The target was the YCII-related domain-containing protein from Propylenella binzhouense.

Target sequence: MEIPVAELDVEKERARRAAEGMRLYMVFMEPREGAGDRSAIRGEHFAFVNALEHSGRLVAGGPLVDEASGKVLGRGVFILRGASLGEVEAIMREEPFHRNGFRDIVVHAWRLAEGELLSLLRDREPEA

Starting nanobody sequence: EVQLVESGGGLVQAGGSLRLSCVASGITISDSVLAWYRQPPGNERDWVATILGRLTLYADSVKGRFTVSRDNAKNTLYLQMNSLEPEDTATYYCWDARNNIWGQGTLVTVSS

All structures and binding outcomes here were predicted by computer rather than measured.

The first mutant, A97D, changed an alanine in the binder's CDR3 loop that rested against the target's Glu44. The predicted affinity fell far below that of the starting design, which remained the running best. The mutant could not be placed reliably on the target. Aspartate beside glutamate would bring negative charges together, so repulsion was a likely cause.

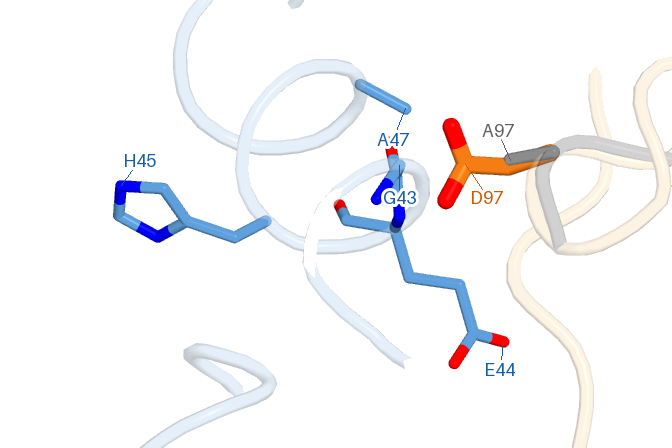
A97D overlaid on the earlier pose, with the old side chain in gray, the new one in orange, and target Gly43, Glu44, His45 and Ala47 in blue. Here and below, any dashes link polar atoms that lie close in one sampled model; the text follows the consensus of the predictions, so the two can differ.

L57F changed a CDR2 leucine that lay against the target's Ala51, Leu52 and Arg57. Compared with the running best, it produced about equivalent predicted binding and was not kept. Phe57 still touched target Ala51 and Leu52 and traded Arg57 for Ser55, while binder Leu55 lost target Phe48. The site apparently had room for a larger hydrophobic group without rewarding it.

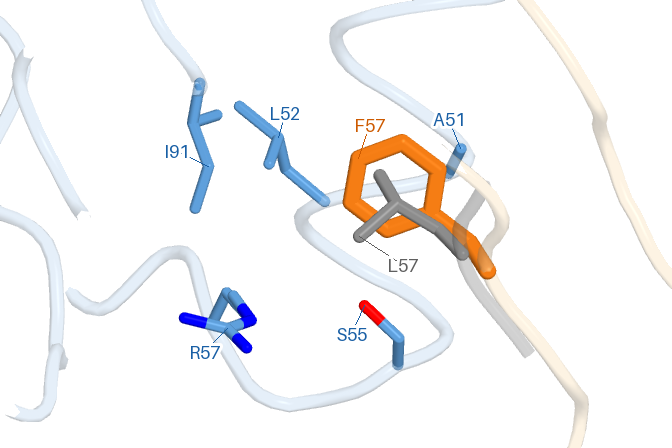
L57F among target Ala51, Leu52, Ser55, Arg57 and Ile91.

L57H replaced the same leucine with histidine. With this swap, the binder was predicted to hold the target far less firmly, and no dependable pose emerged. A polar ring probably made a poor partner for the target's nonpolar Ala51 and Leu52.

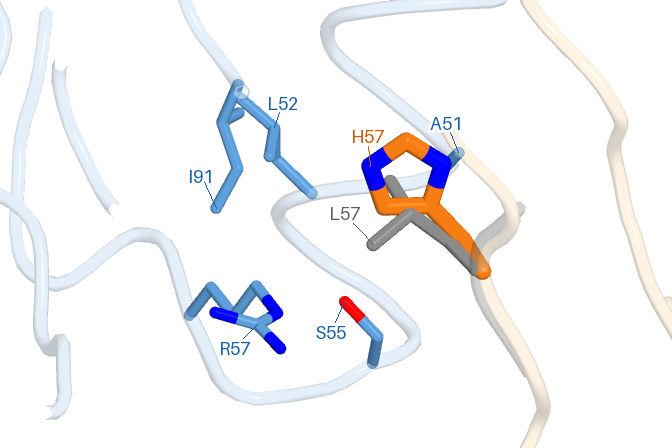
L57H overlaid on the earlier pose, near target Ala51, Leu52 and Arg57.

L52G removed the side chain of the binder's own Leu52, in CDR2, which touched the target's Phe48, Glu94 and Pro96. Its computed affinity came out about even with the running best, and leucine stayed. Gly52 only grazed target Glu94 and Arg99, and binder Asp96 came near the similarly charged target Glu44. Losing so much packing at no clear cost suggested that this leucine contributed little.

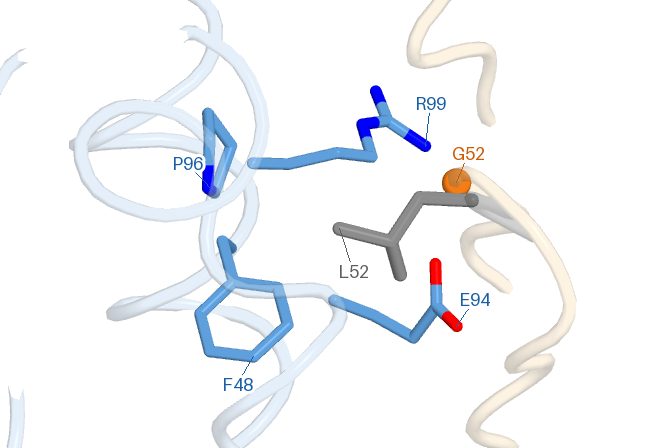
L52G beside target Phe48, Glu94, Pro96 and Arg99.

Next came L57Y, putting tyrosine where binder Leu57 met the target's Ala51, Leu52 and Arg57. Predicted binding dropped sharply, leaving no trustworthy pose. Tyrosine differs from the tolerated phenylalanine only by a hydroxyl, so this result, like that for histidine, pointed to a site that disfavored polar groups. Burying such a group costs its hydrogen bonds to water unless the target supplies replacements.

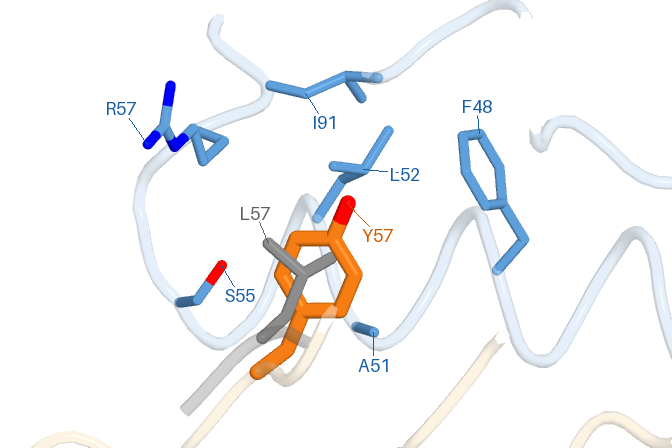
L57Y with target Phe48, Ala51, Leu52, Ser55, Arg57 and Ile91.

S32H changed a CDR1 serine that only brushed the target's Glu44. The modelled affinity exceeded that of the running best, and the swap was carried forward. His32 made similarly marginal contact with Glu44, so its contacts did not explain the gain.

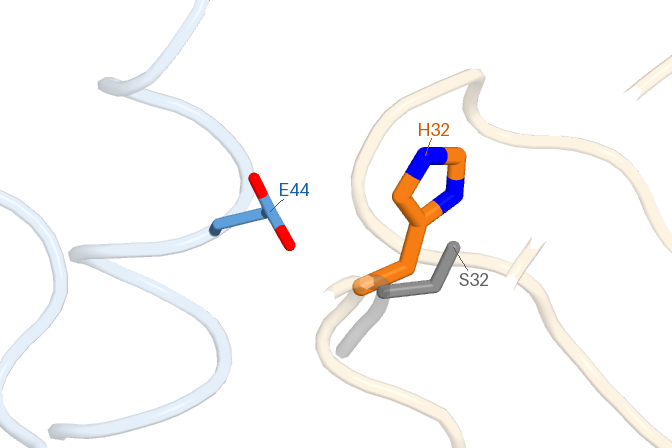
S32H next to target Glu44.

R98S replaced a CDR3 arginine that, in the new running best, leaned on the target's Ile41 and formed a salt bridge with Glu44. It produced looser predicted binding. Ser98 still touched Glu44 and hydrogen-bonded to it, but binder Val33 lost its backbone hydrogen bond to that glutamate, binder Ala97 lost its packing there, and binder Leu52 parted from target Phe48. A small neutral donor seemed only a partial substitute for a long, positive side chain.

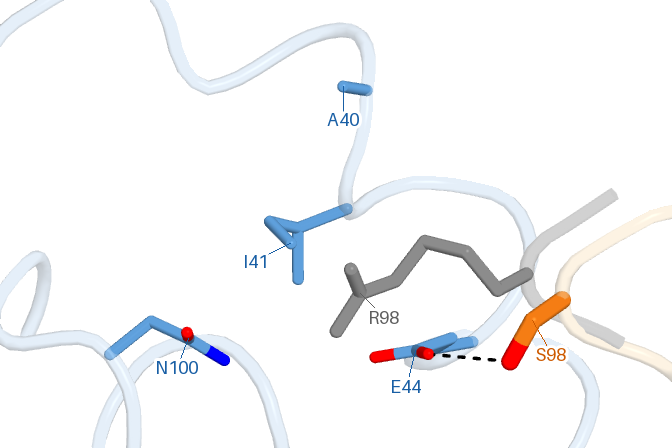
R98S near target Ala40, Ile41, Glu44 and Asn100.

A97G removed the methyl group that binder Ala97 set against the target's Glu44. With glycine there, the binder was predicted to hold on less firmly than the running best. Gly97 hardly reached target Gly43 and Glu44. Lost packing, a more flexible loop or both could have been responsible.

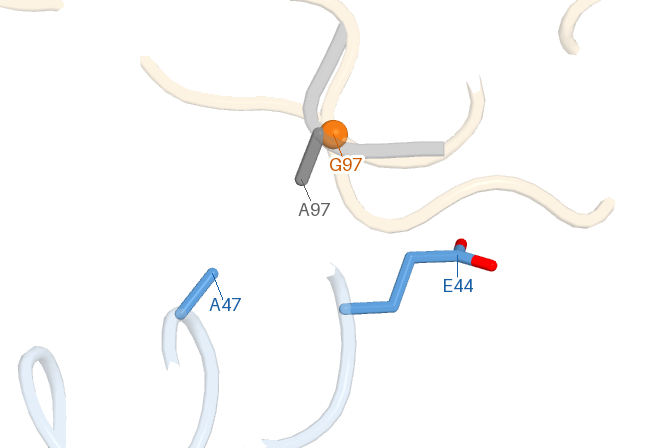
A97G beside target Glu44 and Ala47.

R98N put asparagine in place of the binder arginine that touched target Ile41 and paired with Glu44. Set against the running best, its computed affinity came out far behind, and its position on the target was uncertain. The missing positive charge was again a likely factor, though it was unclear why asparagine, also a hydrogen-bond donor, fared worse than serine.

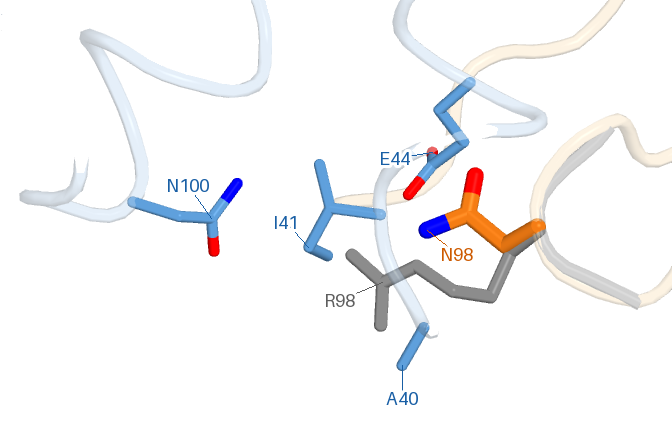
R98N overlaid on the earlier pose, near target Ile41 and Glu44.

L55V shortened a CDR2 leucine that nestled against the target's Phe48, Ile91 and Glu94. Predicted binding held roughly steady, and the running best stood. Val55 retained Ile91 and Glu94 but not Phe48, while binder Leu52 picked up target Arg99. A smaller hydrophobic side chain appeared sufficient here.

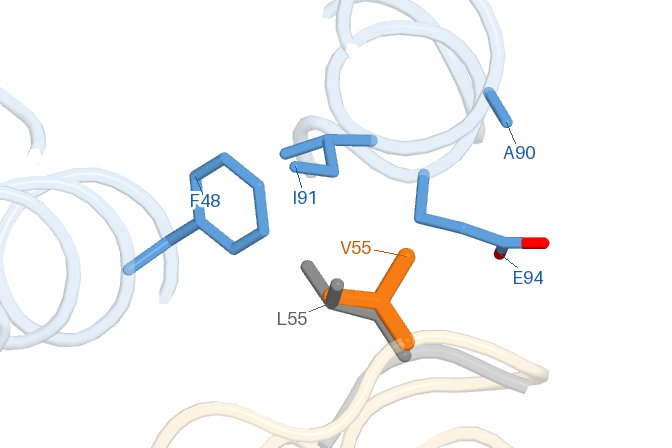
L55V among target Phe48, Ala90, Ile91 and Glu94.

R98L exchanged binder Arg98, the salt-bridge partner of target Glu44, for leucine. The predicted affinity trailed that of the running best by a wide margin. Leu98 still lay against both Ile41 and Glu44 on the target, but could offer neither a charge nor a side-chain hydrogen bond. This was the clearest sign that arginine's value came from more than packing.

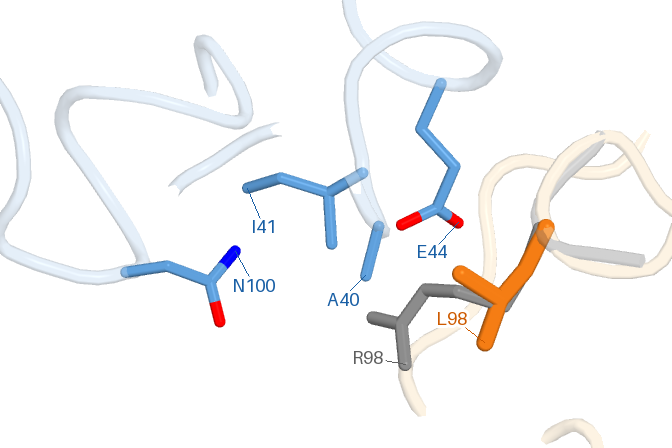
R98L near target Ala40, Ile41, Glu44 and Asn100.

G53S added a side chain to a CDR2 glycine that skimmed the target's Glu94 and Arg99. It produced tighter predicted binding and became the running best. Ser53 rested against Arg99, and both it and binder Arg54 made backbone hydrogen bonds to Glu94. These gains probably outweighed binder Leu55 losing target Phe48 and the framework's Lys63 approaching the target's Arg57, another positive residue.

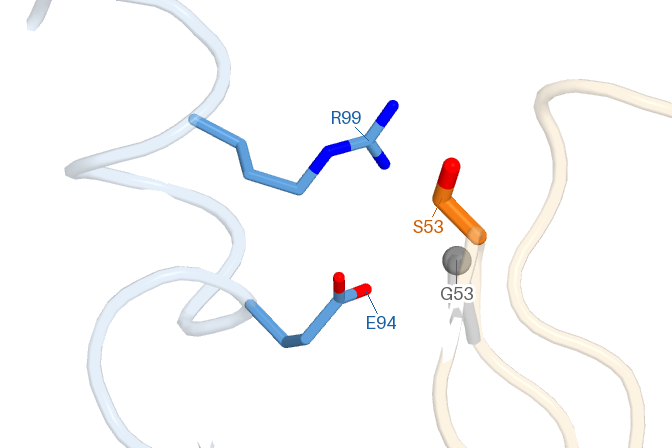
G53S beside target Glu94 and Arg99.

R54G stripped the side chain from binder Arg54, the CDR2 residue whose backbone now bonded to target Glu94. The binder was predicted to hold the target about as firmly as before, and the swap was not adopted. Gly54 preserved the bond, suggesting that the backbone did the useful work at this position.

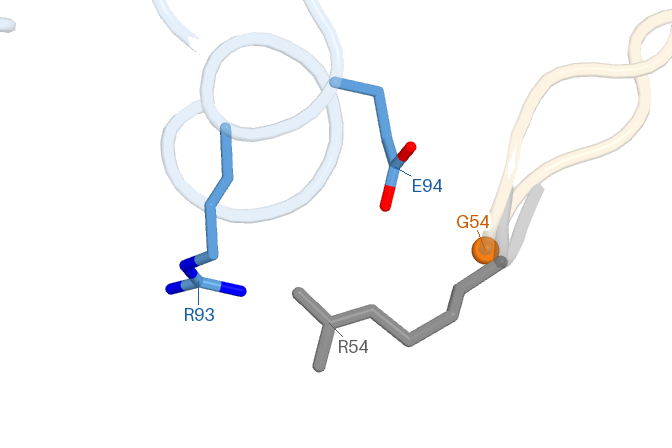
R54G beside target Arg93 and Glu94.

S53Y enlarged the newly installed binder serine, which bonded to target Glu94 and touched Arg99. Its computed affinity came out ahead, making it the running best. Tyr53 kept those interactions and added packing against Glu94. Binder Leu55 also gained a backbone hydrogen bond to Glu94, although binder Arg98 slipped away from target Ile41. The broad ring may have helped by lying along the nonpolar stems of the target's charged side chains and settling the loop.

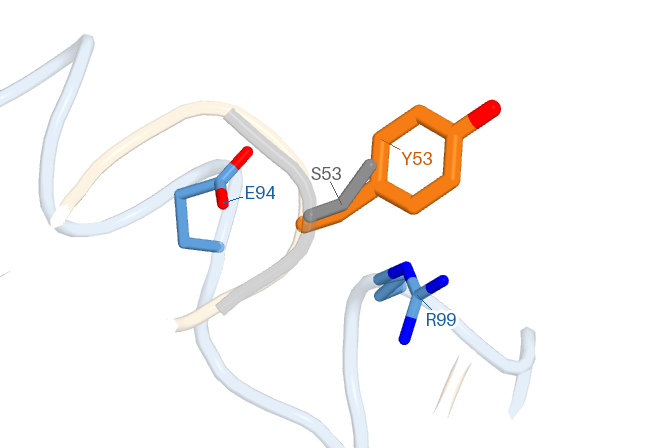
S53Y with target Glu94 and Arg99.

T50Y/L52Y/Y58W changed three CDR2 residues together. Binder Thr50 had touched target Ala51, binder Leu52 had met Phe48 and Glu94, and binder Tyr58 had just reached Ser55. Predicted binding held about steady, so none of the swaps was kept.

Tyr50 spread across the target's Ala47, Phe48 and Ala51, while Tyr52 contacted Glu94, Pro96 and Arg99 and hydrogen-bonded to Asn100. Trp58 only brushed target His54 and Ser55. Binder Leu55 and Leu57 regained target Phe48 and Arg57, respectively, but binder residues 53 to 55 lost their backbone bonds to Glu94. The gains and losses may simply have cancelled.

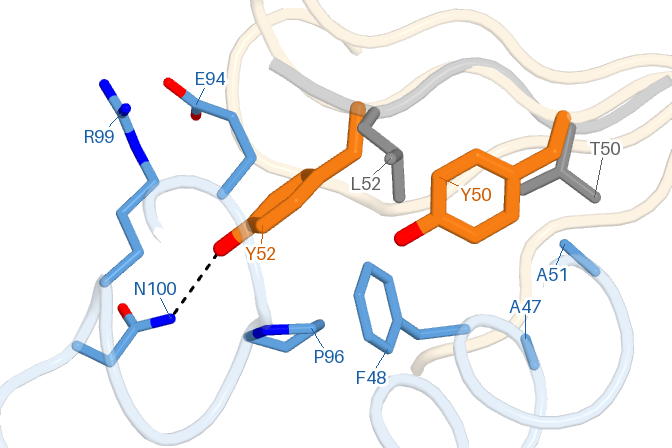
The T50Y and L52Y swaps of T50Y/L52Y/Y58W, with target Ala47, Phe48, Ala51, Glu94, Pro96, Arg99 and Asn100.

T50Y alone then replaced the binder threonine beside target Ala51. The modelled affinity trailed that of the running best. This time Tyr50 touched the target's Ala51 and His54 and hydrogen-bonded to the histidine. Framework Trp47 lost target Ala51, binder Leu52 shifted from Glu94 to Ala51, and binder Tyr53 lost its backbone bond to Glu94. On its own, the large ring seemed to unsettle its neighbors.

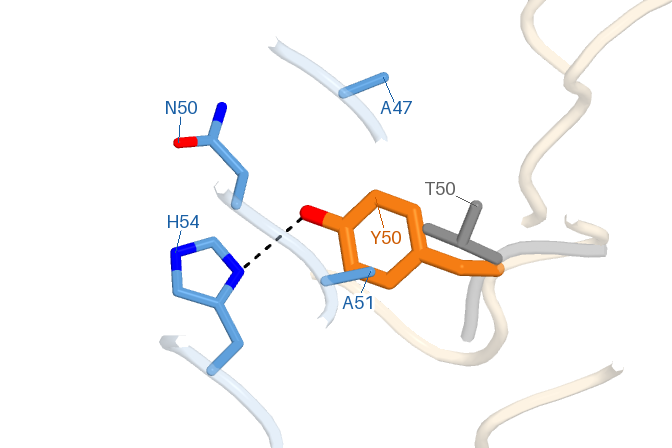
T50Y near target Ala47, Asn50, Ala51 and His54.

T50I offered target Ala51 an isoleucine in place of the same threonine. Compared with the running best, it produced looser predicted binding. Ile50 touched both Ala47 and Ala51, but binder Leu57 lost its contact with Ala51. As with the lone tyrosine, extra bulk may have come at a neighbor's expense.

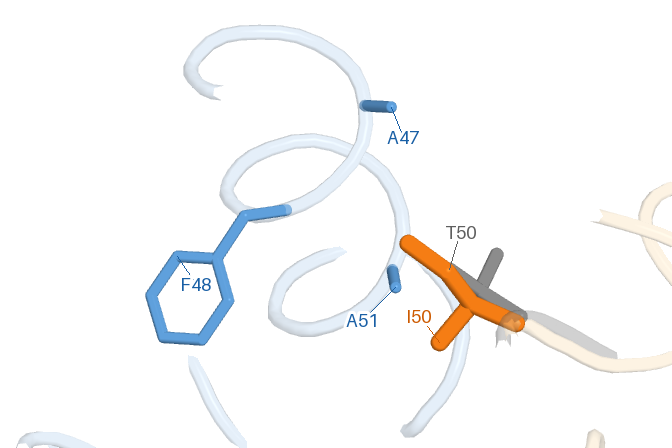
T50I beside target Ala47, Phe48 and Ala51.

R54N changed binder Arg54, which engaged target Glu94 through its backbone. With asparagine, the binder was expected to hold the target about as firmly, and the running best was unchanged. Asn54 kept the backbone bond and also hydrogen-bonded to Glu94 through its side chain, while binder Leu55 lost its bond to that glutamate. It looked like an even trade.

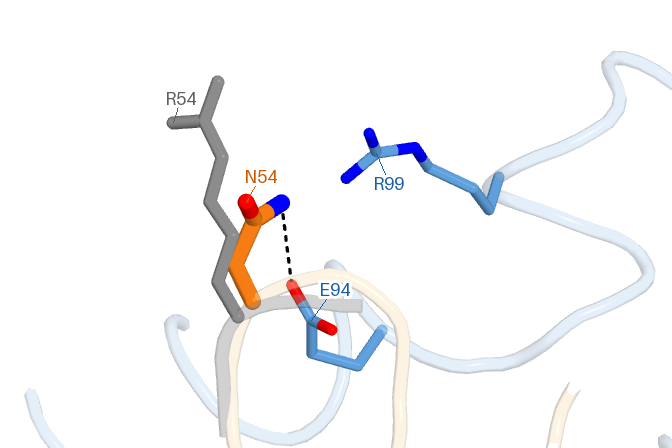
R54N with target Glu94 and Arg99.

T50Y/L52Y/R54S replaced binder Thr50, which touched target Ala51, binder Leu52, which touched Phe48 and Glu94, and binder Arg54, whose backbone bonded to Glu94. Set against the running best, its predicted affinity came out ahead, and all three swaps were kept.

The tyrosines repeated their contacts from the earlier triple mutant, including the hydrogen bond from Tyr52 to target Asn100. Binder Leu55 and Leu57 again recovered target Phe48 and Arg57, and the backbone bonds to Glu94 again disappeared, leaving Ser54 only glancing contact with it. Perhaps serine suited the rearranged loop, or Trp58 had held the earlier combination back. The contacts did not settle this, and no single swap could take the credit.

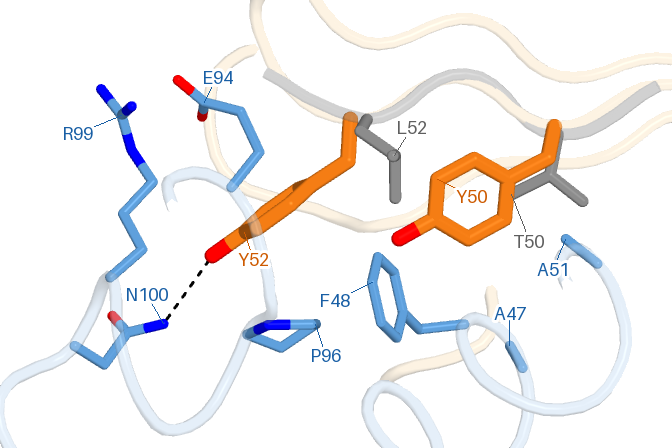
The T50Y and L52Y swaps of T50Y/L52Y/R54S, with target Ala47, Phe48, Ala51, Glu94, Pro96, Arg99 and Asn100.

That mutant was the best overall. It carried S32H/T50Y/L52Y/G53Y/R54S relative to the starting nanobody and was predicted to bind far better, with a confidently modelled interface.

Final sequence: EVQLVESGGGLVQAGGSLRLSCVASGITISDHVLAWYRQPPGNERDWVAYIYYSLTLYADSVKGRFTVSRDNAKNTLYLQMNSLEPEDTATYYCWDARNNIWGQGTLVTVSS

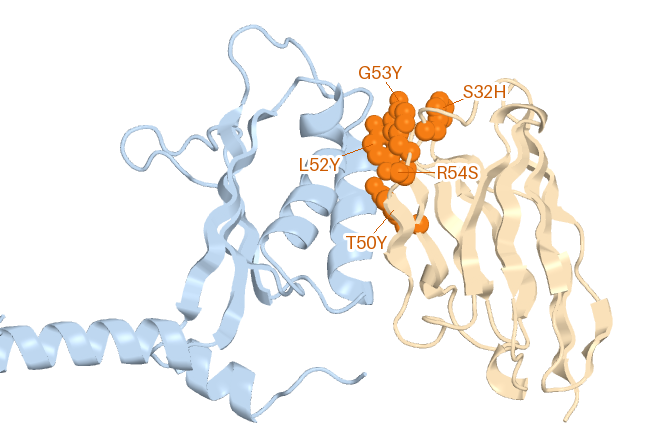
The whole final complex, with the target in pale blue, the binder in pale orange and side chains that differ from the start as orange spheres.

The predictions favored a binder that closely surrounded the target's Glu44, with a positive arginine at binder position 98, a small alanine at 97 and a backbone hydrogen bond from Val33. Histidine was preferred to serine at nearby position 32, for reasons that remained unclear. Along the target's nonpolar patch around Phe48, Ala51 and Ile91, hydrophobic side chains suited the binder: leucine or valine at 55, and leucine or phenylalanine at 57. Binder Trp47 and Trp95 also lined the interface but were never varied.

Toward the target's Glu94, Pro96, Arg99 and Asn100, the predictions favored tyrosine at binder position 53, and at 52 when accompanied by Tyr50 and Ser54. Position 54 tolerated quite different side chains when changed alone. The binder changes to avoid, by these predictions, were a neutral residue at 98, aspartate or glycine at 97, a polar ring at 57, and a larger residue at 50 without accompanying changes in the loop.